Substitutions in an antibody Fv designed against a toxin-antitoxin repressor

The starting design was an antibody Fv modelled against the cytotoxic translational repressor of a toxin-antitoxin stability system, or possibly one domain of it. All structures and effects described here came from computation, and none was measured experimentally.

Target sequence: MNEVVYTRKAAKQLRRIQPVDSKAIRNECNKLTGMPNCSNVKALTNHEYQYRLRVGNFRVFFNFDGAICIVTIEEVKKRDERTY

Starting design: VH: DVQLQESGPSLVKPSQTLSLTCSVTGDSIINSLWSWIRKFPGNRLEYMGYVGSSGSTSYNPSLKSRISITRDTSKNQYYLDLNSVTTEDTATYYCANLVEDYWGQGTLVTVSA VL: DIVLTQSPATLSVTPGNSVSLSCRASQSVGNKLHWYQQKSHESPRLLIKAASTRMSGIPSRFSGSGSGTDFTLSINSVETEDFGMYFCQQRNSSPITFGGGTKLEIK

Predicted starting complex, target first:
């Protein structure tokens, strides 16, 4: 089983999110203890983060270090639909 | 800002237990991973292990019979105990968080009779 | 244990010139290779994670490349504050291991 940890950046981002959504995100992130054998995970190419987890309108970016059994939650972002 | 500071004896006799404290300020130690790393004379670095968010530990197999890493979340500190030391354990000991890249300044521990 | 071999052991350079530091792993580590800088009397500092991702606040003259067993840290137009030790670290296989270091010094 892997340890799931949050960076200070990701933790700060979670505190800005409505409580119901933040709880849903944390619940889905807890399932990442099962990496690399997890559903709803997309491997990213040419990106600063290795993986993305989708939780509703949010994207969770994370890295997985299997040698030390760590999943690091790096960022939590809302899906960007900006229009100028 | 988050700061890490090692403390403990600078001289330990062979066969004794080397005990160090890492004091963390600026953030809680509850929800991250807190490591010990040492640098031997000659610039060789060795990863020793961590204590994690649940109090779980992971140790370098080369040290497994001798190492213990523990924490006290009420004091915001974590600890290294290394049993049965020899002169080969002489090194600069760092506490570190490899998730955020926080390091203490290091403390030299000499093992000598 | 995965052995990381760094070369050269010492690299002498005139400021303004560019250099490349090598790290070779005894077996594949994928992209789980990180680069640290350690100046005299300082703690290590992470420069590059995952082979090529520059950490926030690290000057753009630092770049990393490679995958598998062969990795390179490049420093374009070396500055005087860049002198010191450089270590590679792998996080692919337990335990975490470090290379023996390259000393970057003024020529």

Heavy- and light-chain residues carry the prefixes H: and L: and are numbered sequentially along each chain. Residues without a prefix belong to the target.

The heavy chain lay across the target's strands, with H:Leu33 against Glu3, Val5 and Ile70, and H:Val99 against Val5. H:Ser53 and H:Ser56 hydrogen-bonded to Glu3, while H:Asp27 and H:Glu100 engaged the helical residue Arg8. CDR-L3 met Asp65 and the adjoining loop residues Ala67 and Ile68, and L:Lys32 and L:Lys49 formed salt bridges with Asp65 and Glu74, respectively. Each candidate was built from and compared with the reference, the best design up to that point.

1. With L:arginine 91 changed to serine in CDR-L3, the candidate was predicted to bind more weakly. The arginine had rested against Asp65, where a long, positive side chain complements the acid. Serine offers neither reach nor charge, a plausible cause, although this complex could not be modelled reliably. The reference was retained.

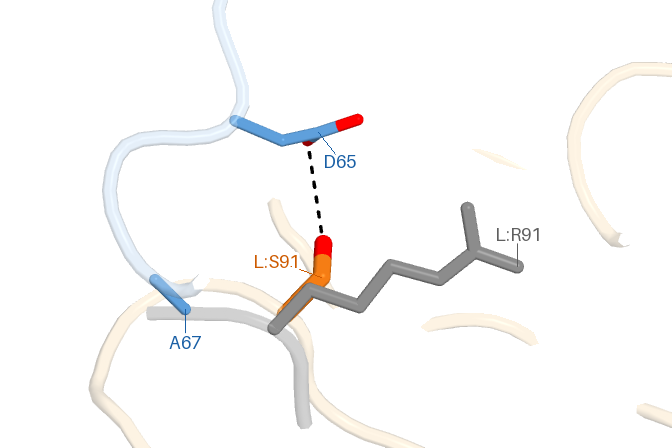
L:Arginine 91 to serine near Asp65 and Ala67, with the old side chain in gray, the new one in orange and target residues in blue. In every panel, a dashed line is a polar contact in that particular model; the discussion ignores those that don't recur across predictions.

2. Substitution of H:tyrosine 50 to arginine in CDR-H2 gave much weaker predicted binding and was discarded. The tyrosine had lain against Ile70 and hydrogen-bonded to the Ile68 backbone. No dependable placement emerged for the candidate, but a flexible, charged group probably suited this nonpolar patch less well than an aromatic ring.

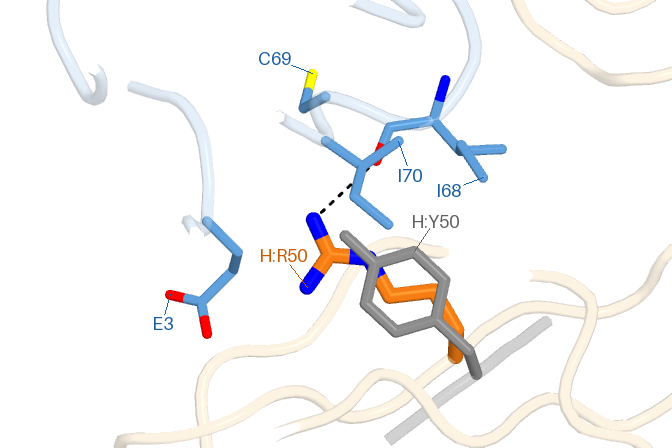
H:Tyrosine 50 to arginine, shown with Glu3, Ile68, Cys69 and Ile70.

3. Changing H:leucine 33 to valine in CDR-H1 produced a candidate predicted to bind more tightly, which became the reference. Valine kept the contacts with Glu3 and Ile70 but gave up that with Val5. The contacts alone did not explain the gain, though a compact, branched side chain may have fitted more easily against the strands.

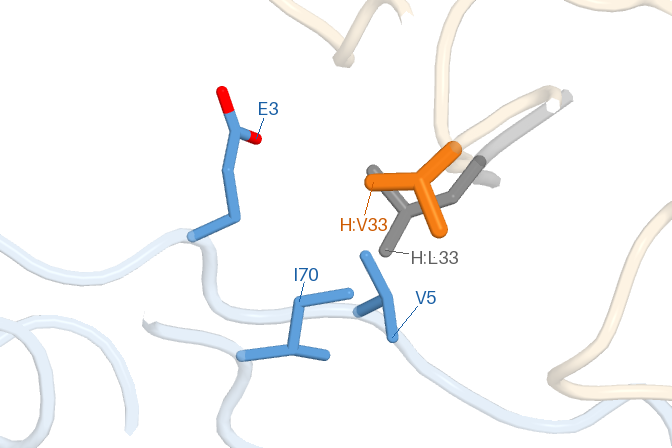
H:Leucine 33 to valine, shown with Glu3, Val5 and Ile70.

4. A candidate combining H:glycine 52 to arginine with H:glutamate 100 to glycine was predicted to bind far more weakly and was dropped. H:Gly52 in CDR-H2 had only grazed Glu3, whereas H:Glu100 in CDR-H3 had contacted Thr7 and Arg8 and hydrogen-bonded to the Arg8 backbone. The new arrangement was uncertain, and either added bulk or the missing glutamate could have been responsible.

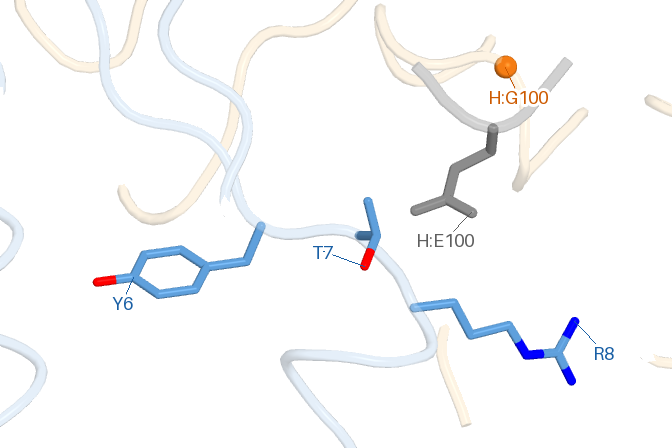
H:Glutamate 100 to glycine, shown with Tyr6, Thr7 and Arg8.

5. Predicted binding was essentially unchanged by H:serine 54 to glycine in CDR-H2. The serine had made marginal contact with Glu3, and glycine made no consistent target contact, suggesting that this side chain contributed little. The reference kept the serine.

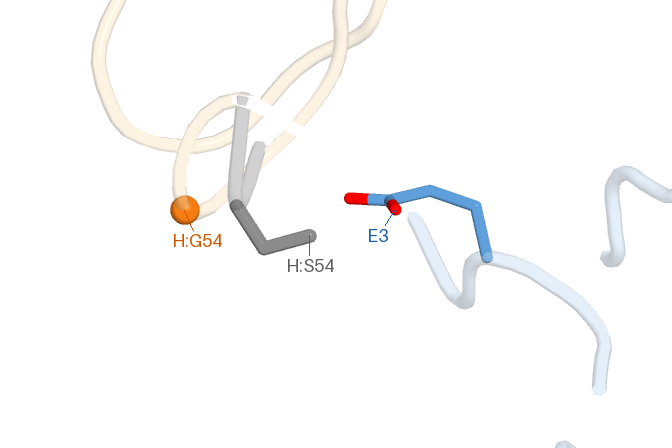
H:Serine 54 to glycine, shown with Glu3.

6. The candidate carrying L:serine 94 to tyrosine in CDR-L3 was predicted to bind more weakly and was not pursued. Both residues sat against Ala67, so the large ring found no additional partner. The contacts revealed no clear cause for the decline.

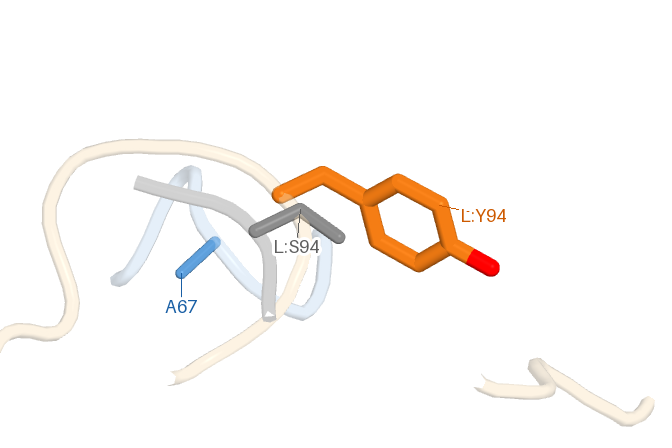
L:Serine 94 to tyrosine, shown with Ala67.

7. Substitution of L:isoleucine 96 to leucine in CDR-L3 led to tighter predicted binding and was carried forward. Both isomers made nonpolar contact with Ile68, but with leucine L:Arg91 gained a backbone-to-backbone hydrogen bond with Gly66, L:Lys32 reached Gln50, and H:Val33 met Val5. Moving the side-chain branch apparently let the Fv settle more closely around the target loop.

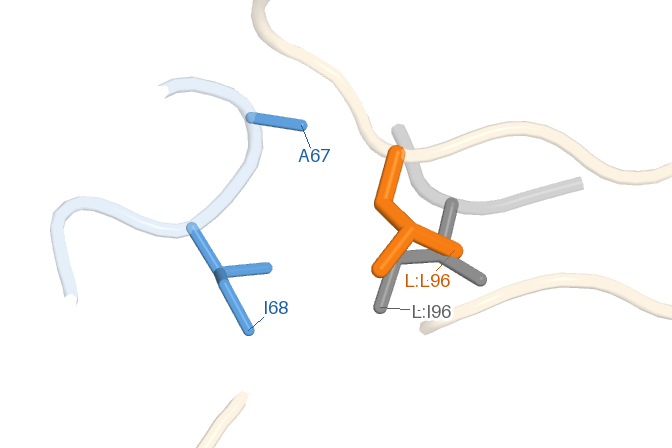
L:Isoleucine 96 to leucine, shown with Ala67 and Ile68.

8. When H:valine 33 was changed to glycine, the candidate was predicted to bind much more weakly, and valine stayed. The contacts with Glu3, Val5 and Ile70 shrank to a faint touch on Val5. H:Tyr50 also lost its hold on Ile68, and L:Lys49 its salt bridge with Glu74, while H:Val2 and H:Asp27 came to rest against Arg8. Removing the side chain probably left a gap that shifted the whole Fv.

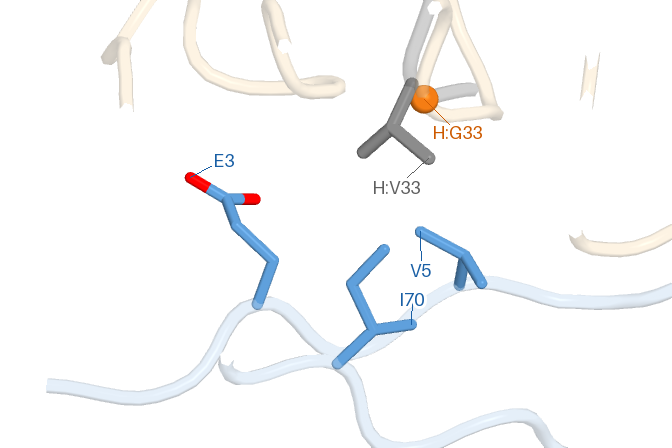
H:Valine 33 to glycine, shown with Glu3, Val5 and Ile70.

9. Changing L:serine 93 to alanine in CDR-L3 weakened predicted binding, so the reference stood. Each residue merely brushed Ala67, yet the contacts with Gly66, Gln50 and Val5 gained in candidate 7 disappeared. The effect seemed indirect, perhaps acting through the conformation of CDR-L3.

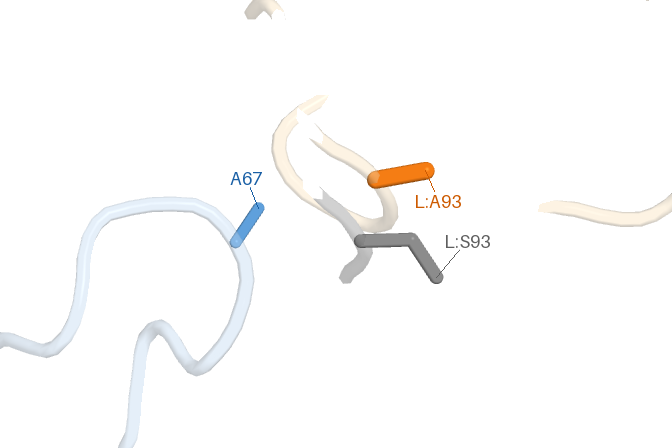
L:Serine 93 to alanine, shown with Ala67.

10. With L:leucine 96 changed to glutamine, the Fv was predicted to bind far more weakly, and leucine was retained. Glutamine still lay against Ile68, but the contacts gained in candidate 7 were again lost, and a new hydrogen bond from H:Ser54 to Glu3 did not compensate. A polar amide was probably a poor partner for the hydrocarbon side chain of Ile68.

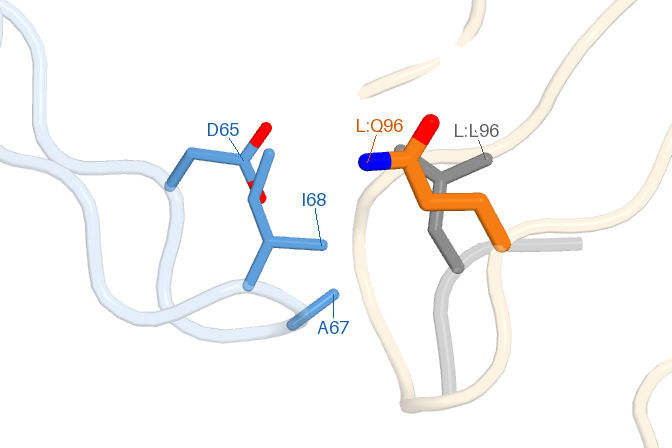
L:Leucine 96 to glutamine, shown with Asp65, Ala67 and Ile68.

11. Together, H:valine 33 to isoleucine and H:leucine 98 to tyrosine left predicted binding about the same, and neither was adopted. Isoleucine preserved the contacts with Glu3, Val5 and Ile70. In CDR-H3, where leucine had hardly reached Ile68, tyrosine lay against Ile68 and Ile70 and hydrogen-bonded to Asp65. H:Ser54 also bonded to Glu3, and H:Val99 met Thr7. These gains may have been offset, since H:Tyr47 lost contact with Ile68, L:Lys32 with Gln50, and L:Arg91 with Asp65.

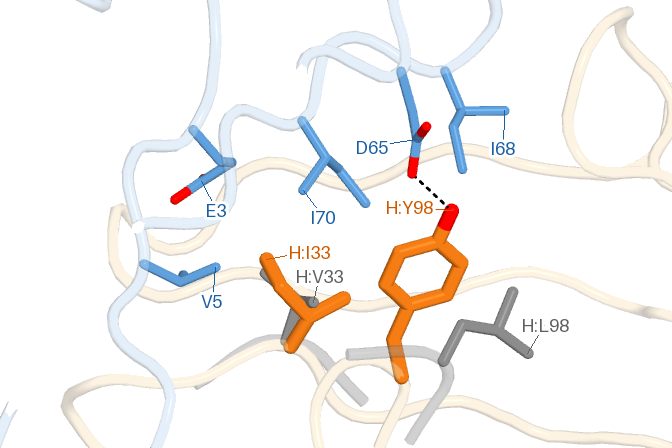
H:Valine 33 to isoleucine and H:leucine 98 to tyrosine, shown with Glu3, Val5, Asp65, Ile68 and Ile70.

12. The pairing of H:tyrosine 50 to phenylalanine with H:tyrosine 102 to tryptophan was predicted to bind comparably to the reference, which was kept. Phenylalanine remained against Ile68 and Ile70 but could not hydrogen-bond to the Ile68 backbone. In CDR-H3, tryptophan made fuller contact with Arg8 than tyrosine had. Either the hydroxyl at H:50 mattered little or the two effects cancelled.

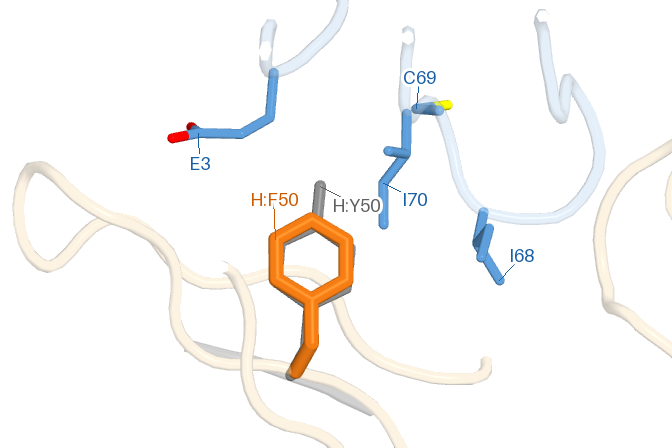
H:Tyrosine 50 to phenylalanine, shown with Glu3, Ile68, Cys69 and Ile70.

13. Combining H:glutamate 100 to leucine with H:tyrosine 102 to phenylalanine made predicted binding much weaker, and both were discarded. Leucine still met Thr7 but lost the contact and backbone hydrogen bond with Arg8, although phenylalanine now leaned on that arginine. L:Arg91 lost its backbone bonds with Gly66 and Ala67, and L:Lys32 left Gln50, despite heavy-chain gains at Glu3 and Ile70. Removing an acid beside Arg8 was a plausible cause, but it was not tested alone.

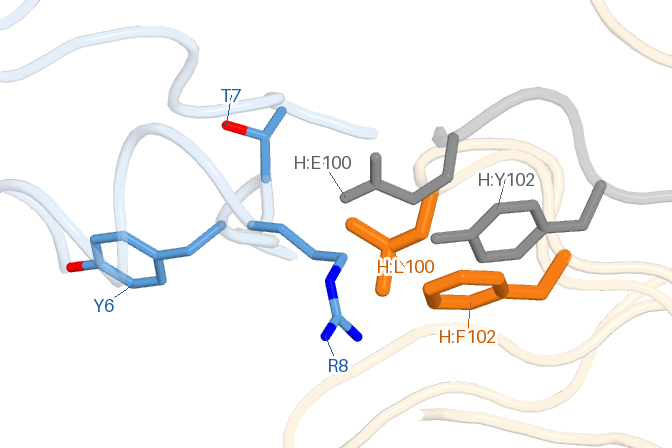
H:Glutamate 100 to leucine and H:tyrosine 102 to phenylalanine, shown with Tyr6, Thr7 and Arg8.

14. The candidate with H:glycine 52 changed to glutamate was predicted to bind much more weakly and was set aside. Where glycine had scarcely met Glu3, the new acid pressed against it, bringing like charges together. H:Ser53 lost its backbone hydrogen bond to Glu3, and H:Val33 lost contact with Glu3 and Val5. Repulsion was likely, and crowding may have contributed, which would also fit the arginine in candidate 4.

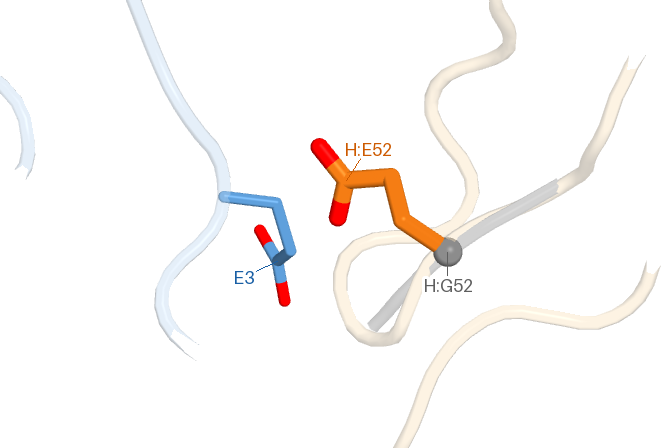
H:Glycine 52 to glutamate, shown with Glu3.

15. Introducing both H:valine 33 to lysine and H:glutamate 100 to aspartate gave far weaker predicted binding, leaving the reference in place. The complex could not be positioned with confidence. Lysine put a charge where valine had met Val5 and Ile70 as well as Glu3, and the shorter aspartate may not have reached the Arg8 backbone. Their contributions could not be separated.

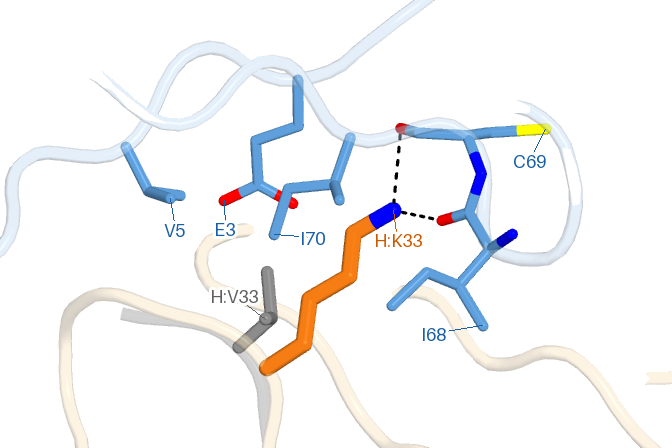
H:Valine 33 to lysine, shown with Glu3, Val5, Ile68, Cys69 and Ile70.

16. Substitution of L:lysine 32 to arginine in CDR-L1 had no appreciable effect on predicted binding, and lysine was kept. Both residues contacted Gln50. Arginine exchanged the hydrogen bond to the Phe64 backbone for contact with Asn63 and a salt bridge with Asp65, apparently an even trade.

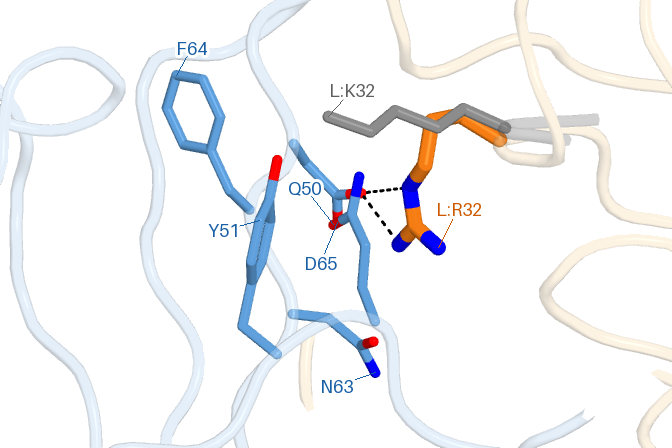
L:Lysine 32 to arginine, shown with Gln50, Tyr51, Asn63, Phe64 and Asp65.

17. With H:serine 58 changed to asparagine and L:serine 93 to isoleucine, the candidate was predicted to bind more tightly and became the reference. In CDR-H2, where serine had only skimmed Ile68, the longer asparagine rested against it and hydrogen-bonded to its backbone. L:Ile93, like the serine before it, made minimal contact with Ala67. H:Asp27 gained closer contact with Arg8, while H:Val33 lost Val5. The asparagine offered the more visible explanation, but neither substitution was tested alone.

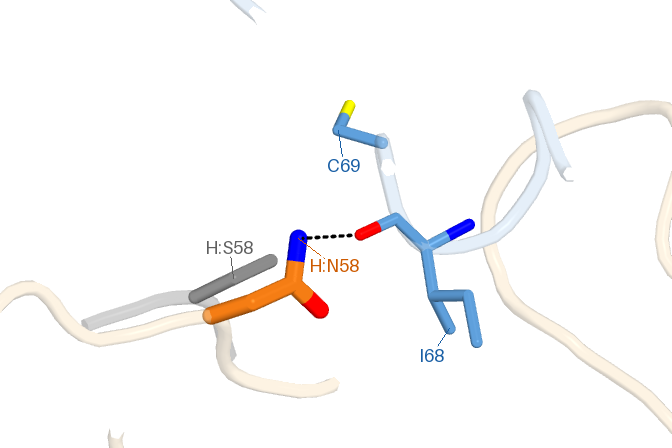
H:Serine 58 to asparagine, shown with Ile68 and Cys69.

Candidate 17 was the best design overall, carrying H:Val33, H:Asn58, L:Ile93 and L:Leu96. It was predicted to bind much more tightly than the starting design, and its interface was modelled with confidence.

Final design: VH: DVQLQESGPSLVKPSQTLSLTCSVTGDSIINSVWSWIRKFPGNRLEYMGYVGSSGSTNYNPSLKSRISITRDTSKNQYYLDLNSVTTEDTATYYCANLVEDYWGQGTLVTVSA VL: DIVLTQSPATLSVTPGNSVSLSCRASQSVGNKLHWYQQKSHESPRLLIKAASTRMSGIPSRFSGSGSGTDFTLSINSVETEDFGMYFCQQRNISPLTFGGGTKLEIK

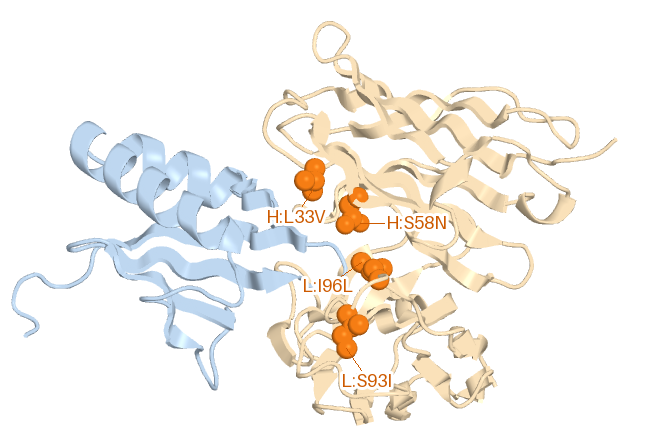
The whole final complex, with the target in pale blue, the binder in pale orange and side chains that differ from the start as orange spheres.

The predictions favored nonpolar contact with Val5, Ile68 and Ile70, supplied by a compact, branched residue at H:33, an aromatic ring at H:50, H:Val99 and a leucine at L:96. Around this patch, the best design hydrogen-bonded to the target backbone from Gly66 to Cys69 through H:Tyr50, H:Asn58 and the main chain of L:Arg91 and L:Asn92. The charged target residues had complementary partners: H:Asp27 and H:Glu100 at Arg8, L:Arg91 at Asp65, L:Lys49 at Glu74, and the small hydrogen-bonding H:Ser53 and H:Ser56 at Glu3. Either lysine or arginine served at L:32.

The predictions disfavored glycine at H:33, arginine at H:50, glutamine at L:96 and an acid at H:52 beside Glu3. In CDR-L3, they also went against serine at L:91, alanine at L:93 and tyrosine at L:94. They favored keeping H:Glu100, although every replacement there was accompanied by a second substitution.